# Antibody Fv design against a small secreted Pezizomycotina protein

A glutamate on one of the target's helices marked this site, offering a negative charge beside a leucine and other mostly helical residues. The target was a small secreted protein from Pezizomycotina, or possibly one domain of it. All structures and outcomes here were computed, and none was measured.

Target sequence: MHFMKITAFLFLTSAAGVLAAPTNAIIRRGAARTFAELSISSGTAGNAEAEAKAVFPTPSDLASVSSDDLDTLKTERETAEDAETDGFNPAIDDATDDATKTALQNGKIKNKVLKLTGEVLALKIAQAQGDENADKIAEEQEKLDTNIQLDKEAAGQESQTVDFDGN

Starting Fv: VH: QVQLVESGAEVKKPGSSVKVSCKASGGSLKKYPFSWVRQAPGQGPEWMGGILPIIDFIKYAPKFQGRVTITADDFAGTVYMELSSLRSEDTAMYYCAKGLSPKHRFALDVWGKGTTVTVSS VL: QSVLTQPPSVSAAPGQKVTISCSGSSSNIGKFGVSWYQQLPGTAPKLLIYDNNKRPSGIPDRFSGSKSGTSATLGITGLQTGDEADYYCGTGDVRFFYEYVFGGGTKLTVL

Predicted complex (target, then binder):
């Protein structure tokens, strides 16, 4: 899958549905990615910060981000949020063996890094465009940093995603 | 300075439940990680579980998984621990403890005085 | 039993030095910072050392900590009779997703 250009967003990726090592930034006008395309939760814990930044790279000029691109970012963040509540949480509750539960919990932490990376970026874009929310940015940044730390602590462990269709 | 005060001592029958509260003074619960640690007479401390309220991250020790529930009420400034299906082996001093920061959550720098739970028939 | 192994007891005279060891594994001491706690009789544990070698405010520098590989050490110099207590190491353990583990404890006697 190929995506629209955004001057404040530069992505290099593909539409194969699995982004094991994203090499492209994808900027899509009006077309939000599915959870399967966004997810960083499969594989190995420990690199969620870099993986999430590849999915949601910081544009060079936040003030120039279009309203359509900001709306797409917010929608993608919501998809990751819904995957937590409707995918990861039930799957963790249902897991009966320690190895599977641990891998799903690692995947949930990586997904929270993804979601919060998108959230902080959206808040920073809105701030650059006149919506003052410095206290909210600081609050969400602290949550993001905490999840990044948890991911790093689990470095090298298996991480699993969920099969989530939030539509 | 954060202070932690547990609810009063309790005497319980086997098979019942106990819910211990831990009132934290001096700030929002979201700034700190919290742990519940118990200590049976003549024994060392035993970690039961912990919570990072800022991200709603909760972890239980495997020994207590399925019997323990830890919650936080930021409005009330209180962390709770509920232990179900009590047995005589659950007779112990129960502590709440605060971690130094989310980054140092296992450095338990402030402890309550503890509260005794006695399980007897 | 305890995931972290400590000697059951150590002793020394006032003014002397002791060390207390804590042995673990790659999943705990090898991965996470180690904390040390003092428990005086009838009291809650008190944090002495965190992150292997850091002292919280109010802890004198005669208490020190170190870590090598999967082992940690608490050092106490200038022993005082008030140091007679139980001492516990503690750290995270990644085997079961961020479990916290304590050592079995070391009773320090000051003779």
């Amino acid at each position: 899958m190929h995506f629209m250009k955004i001057t404040a967003f530069l992505f290099l990726t593909s539409a194969a549905g699995v982004l094991a090592a994203p090499t492209n930034a994808i900027i899509r006008r009006g077309a939000a990615r599915t959870f399967a395309e966004l997810s960083i939760s499969s594989g190995t814990a420990g690199n969620a910060e870099a993986e999430a930044k590849a999915v949601f790279p910081t544009p060079s000029d936040l003030a120039s981000v279009s309203s359509d691109d900001l709306d797409t970012l917010k929608t993608e963040r919501e998809t990751a949020e819904d995957a937590e509540t409707d995918g990861f949480n039930p799957a963790i509750d249902d897991a009966t063996d320690d190895a599977t539960k641990t891998a799903l919990q690692n995947g949930k932490i990586k997904n929270k890094v993804l979601k919060l990376t998108g959230e902080v970026l959206a808040l920073k874009i809105a701030q650059a465009q006149g919506d003052e929310n410095a206290d909210k940015i600081a609050e969400e940044q602290e949550k993001l940093d905490t999840n990044i730390q948890l991911d790093k602590e689990a470095a090298g462990q298996e991480s699993q995603t969920v099969d989530f269709d939030g539509n | 300075q954060v202070q932690l005060v547990e609810s009063g001592a309790e005497v319980k029958k086997p098979g019942s439940s106990v819910k211990v509260s831990c009132k934290a003074s001096g700030g929002s619960l979201k700034k700190y990680p919290f742990s519940w640690v118990r200590q049976a007479p003549g024994q060392g401390p035993e970690w039961m579980g912990g919570i990072l309220p800022i991200i709603d991250f909760i972890k239980y020790a495997p020994k207590f998984q399925g019997r323990v529930t830890i919650t936080a009420d930021d409005f009330a400034g209180t962390v709770y621990m509920e232990l179900s299906s009590l047995r005589s082996e659950d007779t112990a001093m129960y502590y709440c403890a605060k971690g130094l920061s989310p980054k140092h959550r296992f450095a338990l720098d402030v402890w309550g005085k503890g509260t005794t739970v006695t399980v007897s028939s | 039993q305890s995931v972290l192994t400590q000697p059951p007891s150590v002793s020394a005279a006032p003014g002397q030095k002791v060390t207390i060891s804590c042995s673990g594994s790659s999943s705990n001491i090898g991965k996470f910072g180690v904390s040390w706690y003092q428990q005086l009789p009838g009291t809650a544990p008190k944090l002495l050392i965190y992150d292997n070698n850091k002292r919280p405010s109010g802890i004198p520098d005669r208490f020190s900590g170190s870590k090598s590989g999967t082992s940690a050490t608490l050092g106490i110099t200038g022993l005082q009779t008030g140091d007679e207590a139980d001492y516990y190491c503690g750290t995270g353990d990644v085997r079961f997703f961020y479990e916290y583990v304590f050592g079995g404890g070391t009773k320090l006697t000051v003779l």

Numbering ran sequentially along each chain, without an antibody scheme. Binder residues are marked heavy or light, and the starting Fv served as the first lead.

## 1. Heavy R105G and light F96W

Heavy R105 formed a salt bridge with target E153, and light F96 rested against target D98. With both replacements introduced, the Fv became a much weaker binder in prediction. It could no longer be placed reliably on the target. Losing the charge pair was a plausible cause, though the bulkier tryptophan may have contributed.

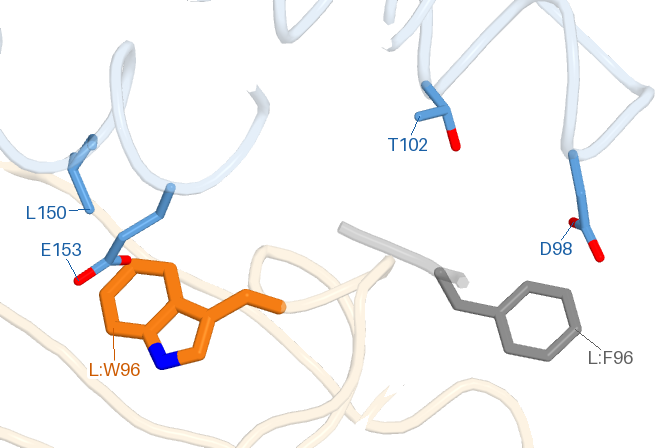
Light F96W laid onto the earlier pose, with the old side chain gray, the new one orange, and target D98, T102, L150 and E153 blue. Each close-up shows one of several predicted models, with close polar atoms joined by dashes; the description keeps to bonds found in a majority of the models.

## 2. Heavy I55T

Heavy I55, in CDR-H2, lay against target K143 and T146, and its backbone hydrogen-bonded to target K112. The predicted verdict on threonine was detrimental. All these contacts survived, suggesting that the smaller, more polar side chain covered the same surface less well.

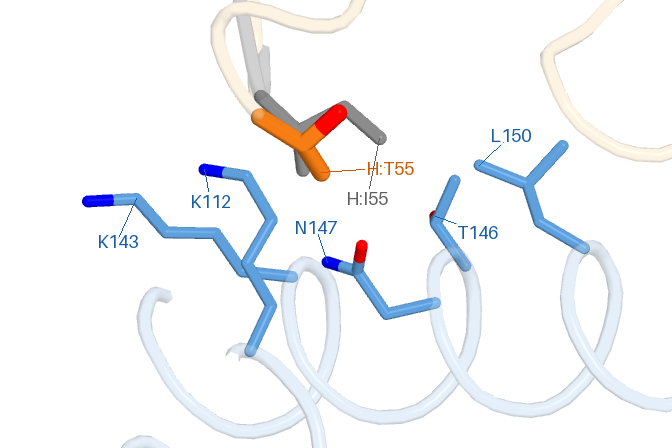
Heavy I55T with target K112, K143 and T146.

## 3. Heavy I55L

Leucine next replaced the same isoleucine beside target K112, K143 and T146. For modelled binding, this was very harmful, and no dependable pose emerged. Leucine is similarly hydrophobic but branches farther from the backbone. Together with threonine, it suggested a need for both branching at the beta carbon and a nonpolar surface.

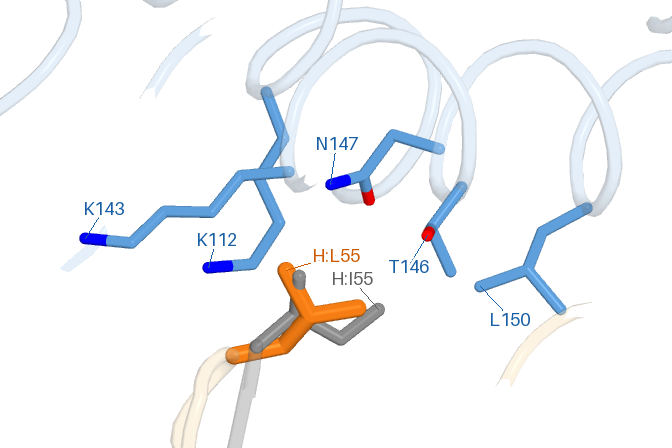
Heavy I55L with target K112, K143 and T146.

## 4. Light F97Q and Y98H

In CDR-L3, light F97 touched target Q105, N106 and I109. Light Y98 touched target L150 and E153 and hydrogen-bonded to the L150 backbone. Compared with the current lead, the pair was predicted to roughly preserve affinity, and it was not kept. Light Q97 reached target D98, light H98 made no lasting contact, and light F96 met target T102. The new contacts may have offset the losses.

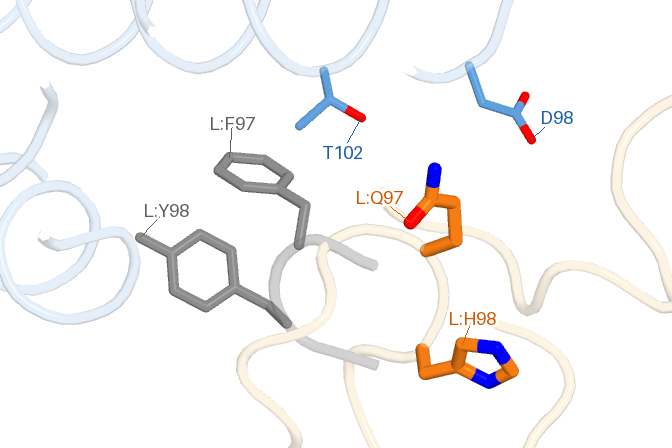
Light F97Q and Y98H near target D98 and T102, with the old binder laid onto the new pose.

## 5. Heavy R105P and light F32G

Both old residues met target E153, heavy R105 through its salt bridge and light F32 through packing. Predicted binding went down sharply, and the pose became uncertain. Stripping both partners from the glutamate was a likely cause, although proline and glycine could also have disturbed their loops.

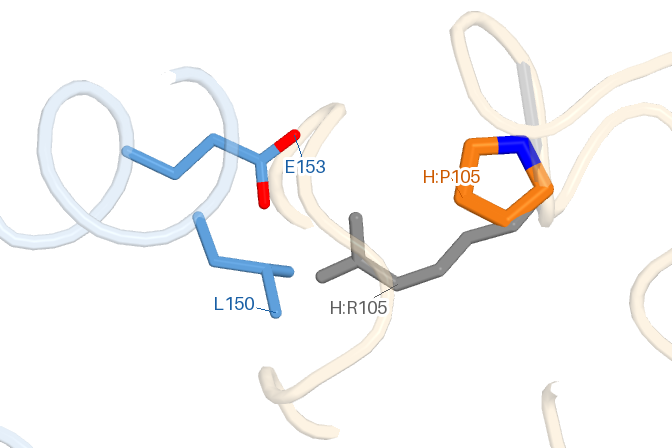
Heavy R105P laid onto the earlier pose, with target L150 and E153.

## 6. Heavy F57Q

Heavy F57 in CDR-H2 leaned on target L150. Once glutamine was introduced, the Fv was predicted to bind far more weakly. No trustworthy pose remained. A flexible polar amide was probably a poor substitute for a flat hydrophobic ring against leucine.

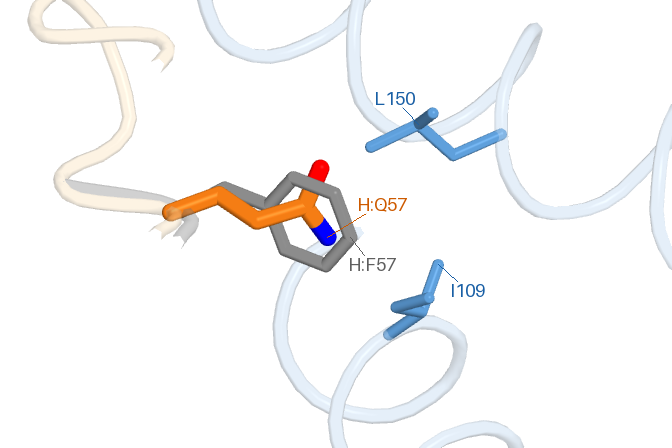
Heavy F57Q with target I109 and L150.

## 7. Light V94Y and F97N

Light V94 touched target Q157 and made a backbone hydrogen bond to it, while light F97 lay on target Q105, N106 and I109. The computed verdict was unfavorable. Light Y94 kept the packing without the bond, and light N97 only grazed target K101 and T102. Light Y98 also lost its bond to target L150 and its contact with E153. CDR-L3 seemed less well seated, but neither replacement could be singled out.

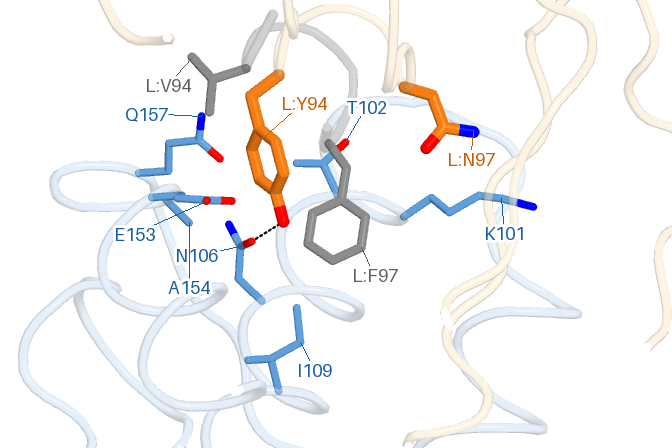
Light V94Y and F97N with target K101, T102, N106, I109 and Q157.

## 8. Heavy F106D and light Y100N

Neither heavy F106 nor light Y100 touched the target consistently. For predicted binding, replacing them was very harmful. The new residues also stayed clear, and heavy K59 gained a hydrogen bond to target Q105, so the contacts did not explain the drop. The aromatics may have supported the CDR3 loops from within.

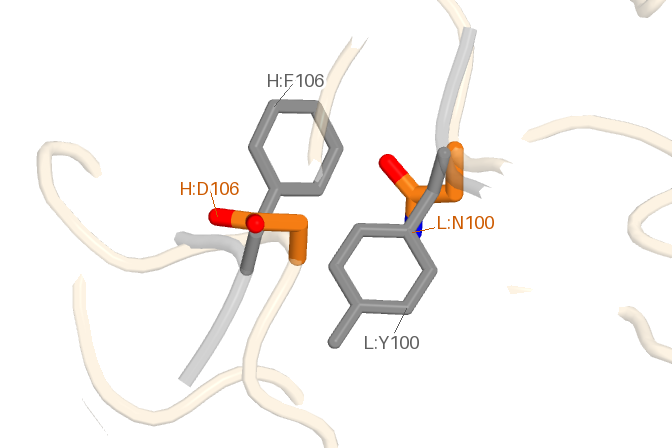
Heavy F106D and light Y100N, with no target residue close enough to draw.

## 9. Heavy K103L and light K31R

Heavy K103 had no stable target contact, and light K31 hydrogen-bonded to the backbone of target A155. The pair was predicted to enhance affinity and became the current lead. Heavy L103 settled against target Q149, while light R31 bonded to the backbones of both target E153 and A155. Added nonpolar packing or arginine's broader hydrogen-bonding group could each have helped.

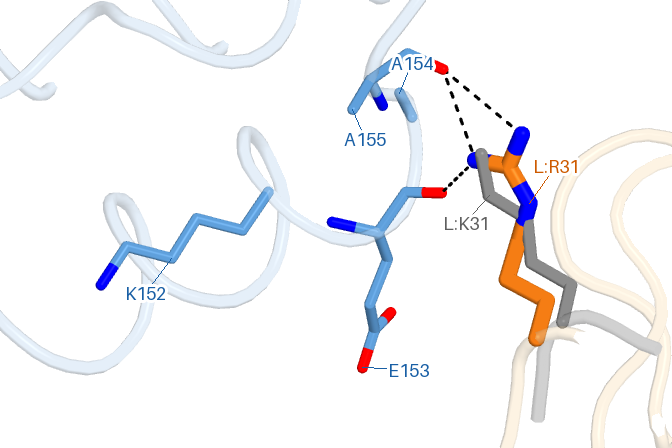
Light K31R with target K152, E153, A154 and A155.

## 10. Light R31V and F97L

In the current lead, light R31 held those backbone bonds and light F97 rested on target T102. Modelled binding fell, and the pair was dropped. Light L97 still touched T102, but light V31 lost contact. Valine's short side chain cannot donate hydrogen bonds, a plausible reason, though the leucine's share was unknown.

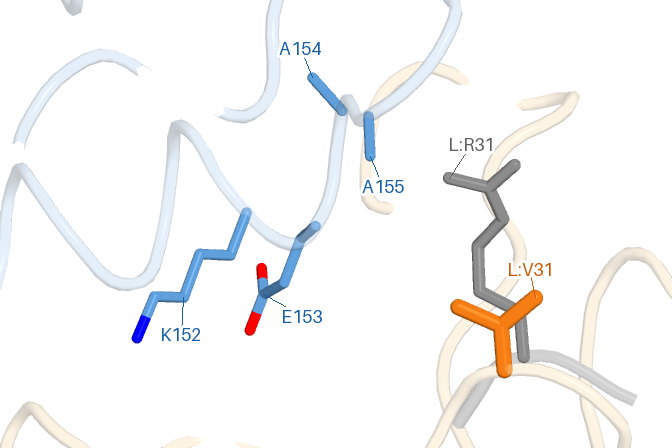
Light R31V with target K152, E153, A154 and A155.

## 11. Heavy P102L and light G92K

Heavy P102 sat against target T146, and light G92 made no regular contact. With these replacements the Fv became a tighter predicted binder and took over as the current lead. Heavy L102 met target E142, and light K92 packed against target E153 and formed a salt bridge with it. Light F97 gained contact with target N106, as did light Y98 with target L150. Another positive charge likely suited the glutamate, but its effect was not isolated.

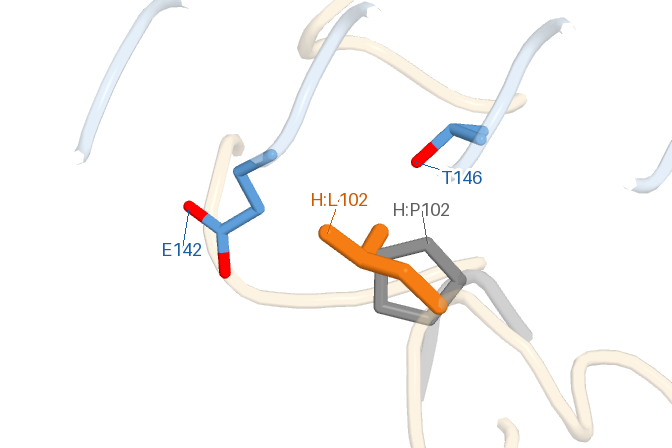
Heavy P102L with target E142 and T146.

## 12. Heavy L102F and R105K

Heavy L102 touched target E142, and heavy R105 paired with target E153. The computed verdict was strongly detrimental, with no credible pose. Lysine kept the charge but lacked arginine's reach and forked tip, while phenylalanine may have crowded the helix. Either could have been responsible.

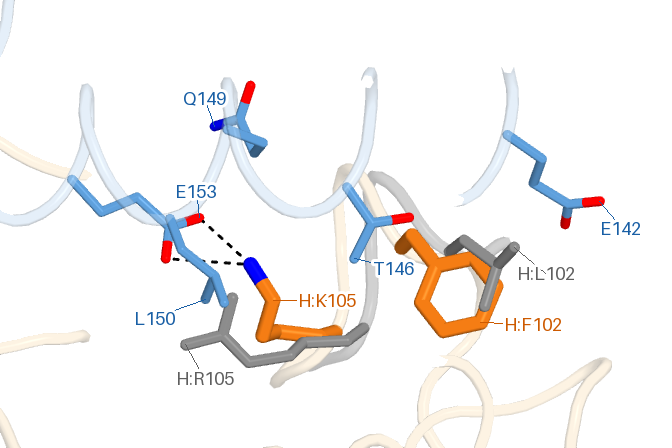
Heavy L102F and R105K with target E142, T146, L150 and E153.

## 13. Heavy L102M and light F97K

Heavy L102 lay on target E142, and light F97 by then touched target T102, Q105, N106, A154 and Q157. For predicted binding, the pair was severely harmful. The pose shifted, with light K97 forming a salt bridge to target D98 and heavy M102 only brushing target T146 and Q149. Heavy I55 lost its bond to target K112, and light R31 and F32 let go of target E153. The new charge pair may have drawn the Fv away from better contacts.

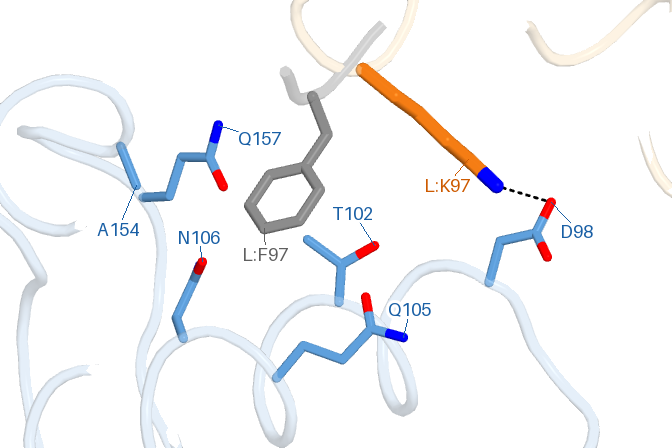
Light F97K with target D98, T102, Q105, N106, A154 and Q157.

## 14. Light F97P

Proline alone replaced light F97, whose ring spanned target T102, Q105, N106, A154 and Q157. Compared with the current lead, it was predicted to raise affinity, and it was carried forward. Light P97 kept only T102 and A154. Heavy L52, F57 and R105 gained packing on target T146, I109 and L150, respectively. Light R31 lost its bond to target E153, and light Y98 lost its L150 bond and E153 contact. A compact, rigid residue perhaps let the heavy chain settle closer.

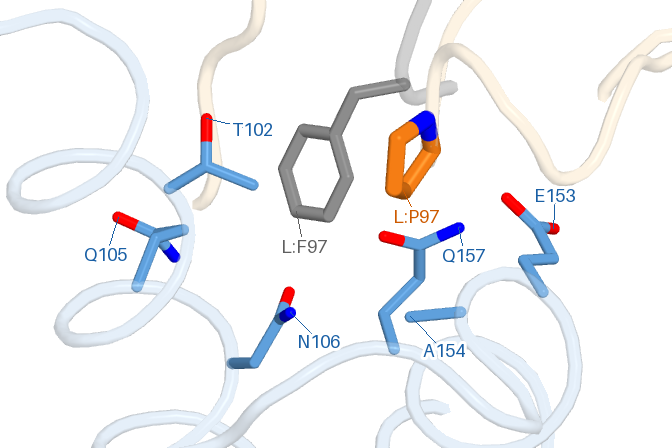
Light F97P with target T102, Q105, N106, A154 and Q157.

## 15. Heavy F57G

Heavy F57 now covered target I109 and L150. Predicted binding went down steeply, and the current lead stayed. Glycine made no lasting contact. Heavy L52 and L103 lost their packing on target T146 and D145, and heavy I55 lost its bond to target K112, although light V94 gained packing on target Q157. As with glutamine, removing the ring appeared to cost a hydrophobic anchor.

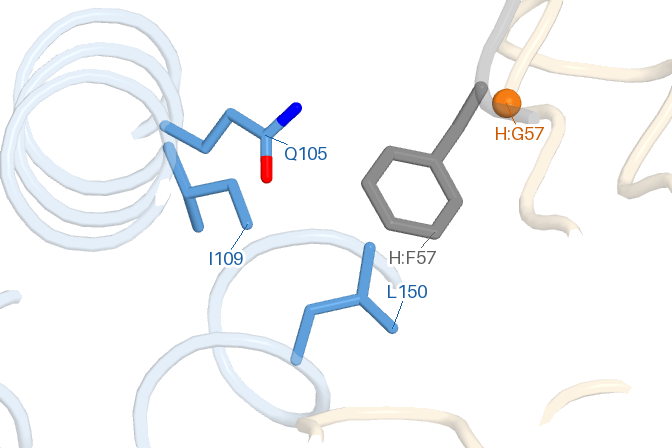
Heavy F57G with target Q105, I109 and L150.

## What the predictions favored

The best design came from round 14 and was predicted to bind far better than the start, with a confidently modelled interface. It carried heavy P102L and K103L, and light K31R, G92K and F97P.

Final Fv: VH: QVQLVESGAEVKKPGSSVKVSCKASGGSLKKYPFSWVRQAPGQGPEWMGGILPIIDFIKYAPKFQGRVTITADDFAGTVYMELSSLRSEDTAMYYCAKGLSLLHRFALDVWGKGTTVTVSS VL: QSVLTQPPSVSAAPGQKVTISCSGSSSNIGRFGVSWYQQLPGTAPKLLIYDNNKRPSGIPDRFSGSKSGTSATLGITGLQTGDEADYYCGTKDVRFPYEYVFGGGTKLTVL

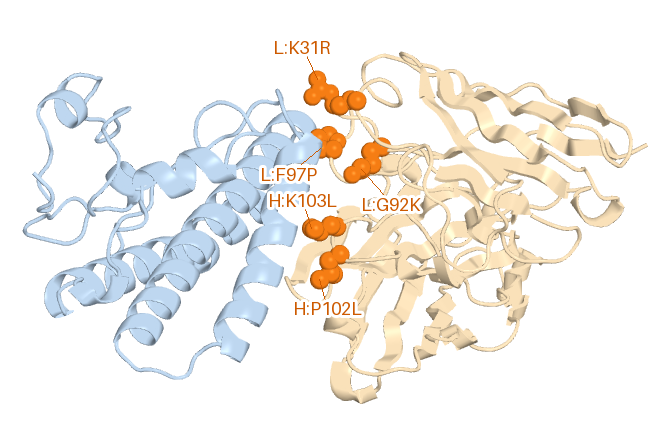
The final complex, with the target pale blue, the binder pale orange and the changed side chains as orange spheres.

The predictions favored positive charge around target E153, supplied by heavy R105 and light K92, with light F32 packed alongside. Every variant lacking heavy R105 fared far worse, though each carried another replacement.

Along the helical face they favored hydrophobic side chains: the heavy F57 ring on target I109 and L150, and isoleucine at heavy 55 on target K143 and T146, its backbone bonded to K112. Heavy L52, I54, L102 and L103 extended this cover. In CDR-L3, compact light P97 suited target T102 and A154, while light V94 and Y98 hydrogen-bonded to target Q157 and N106. Light R31 ended without a steady contact, leaving its role uncertain.

The predictions argued against a polar or absent side chain at heavy 57 and against even conservative replacements at heavy 55. They also cautioned against trading established contacts for a salt bridge to target D98, and against making heavy F106 and light Y100 polar together, although neither touched the target.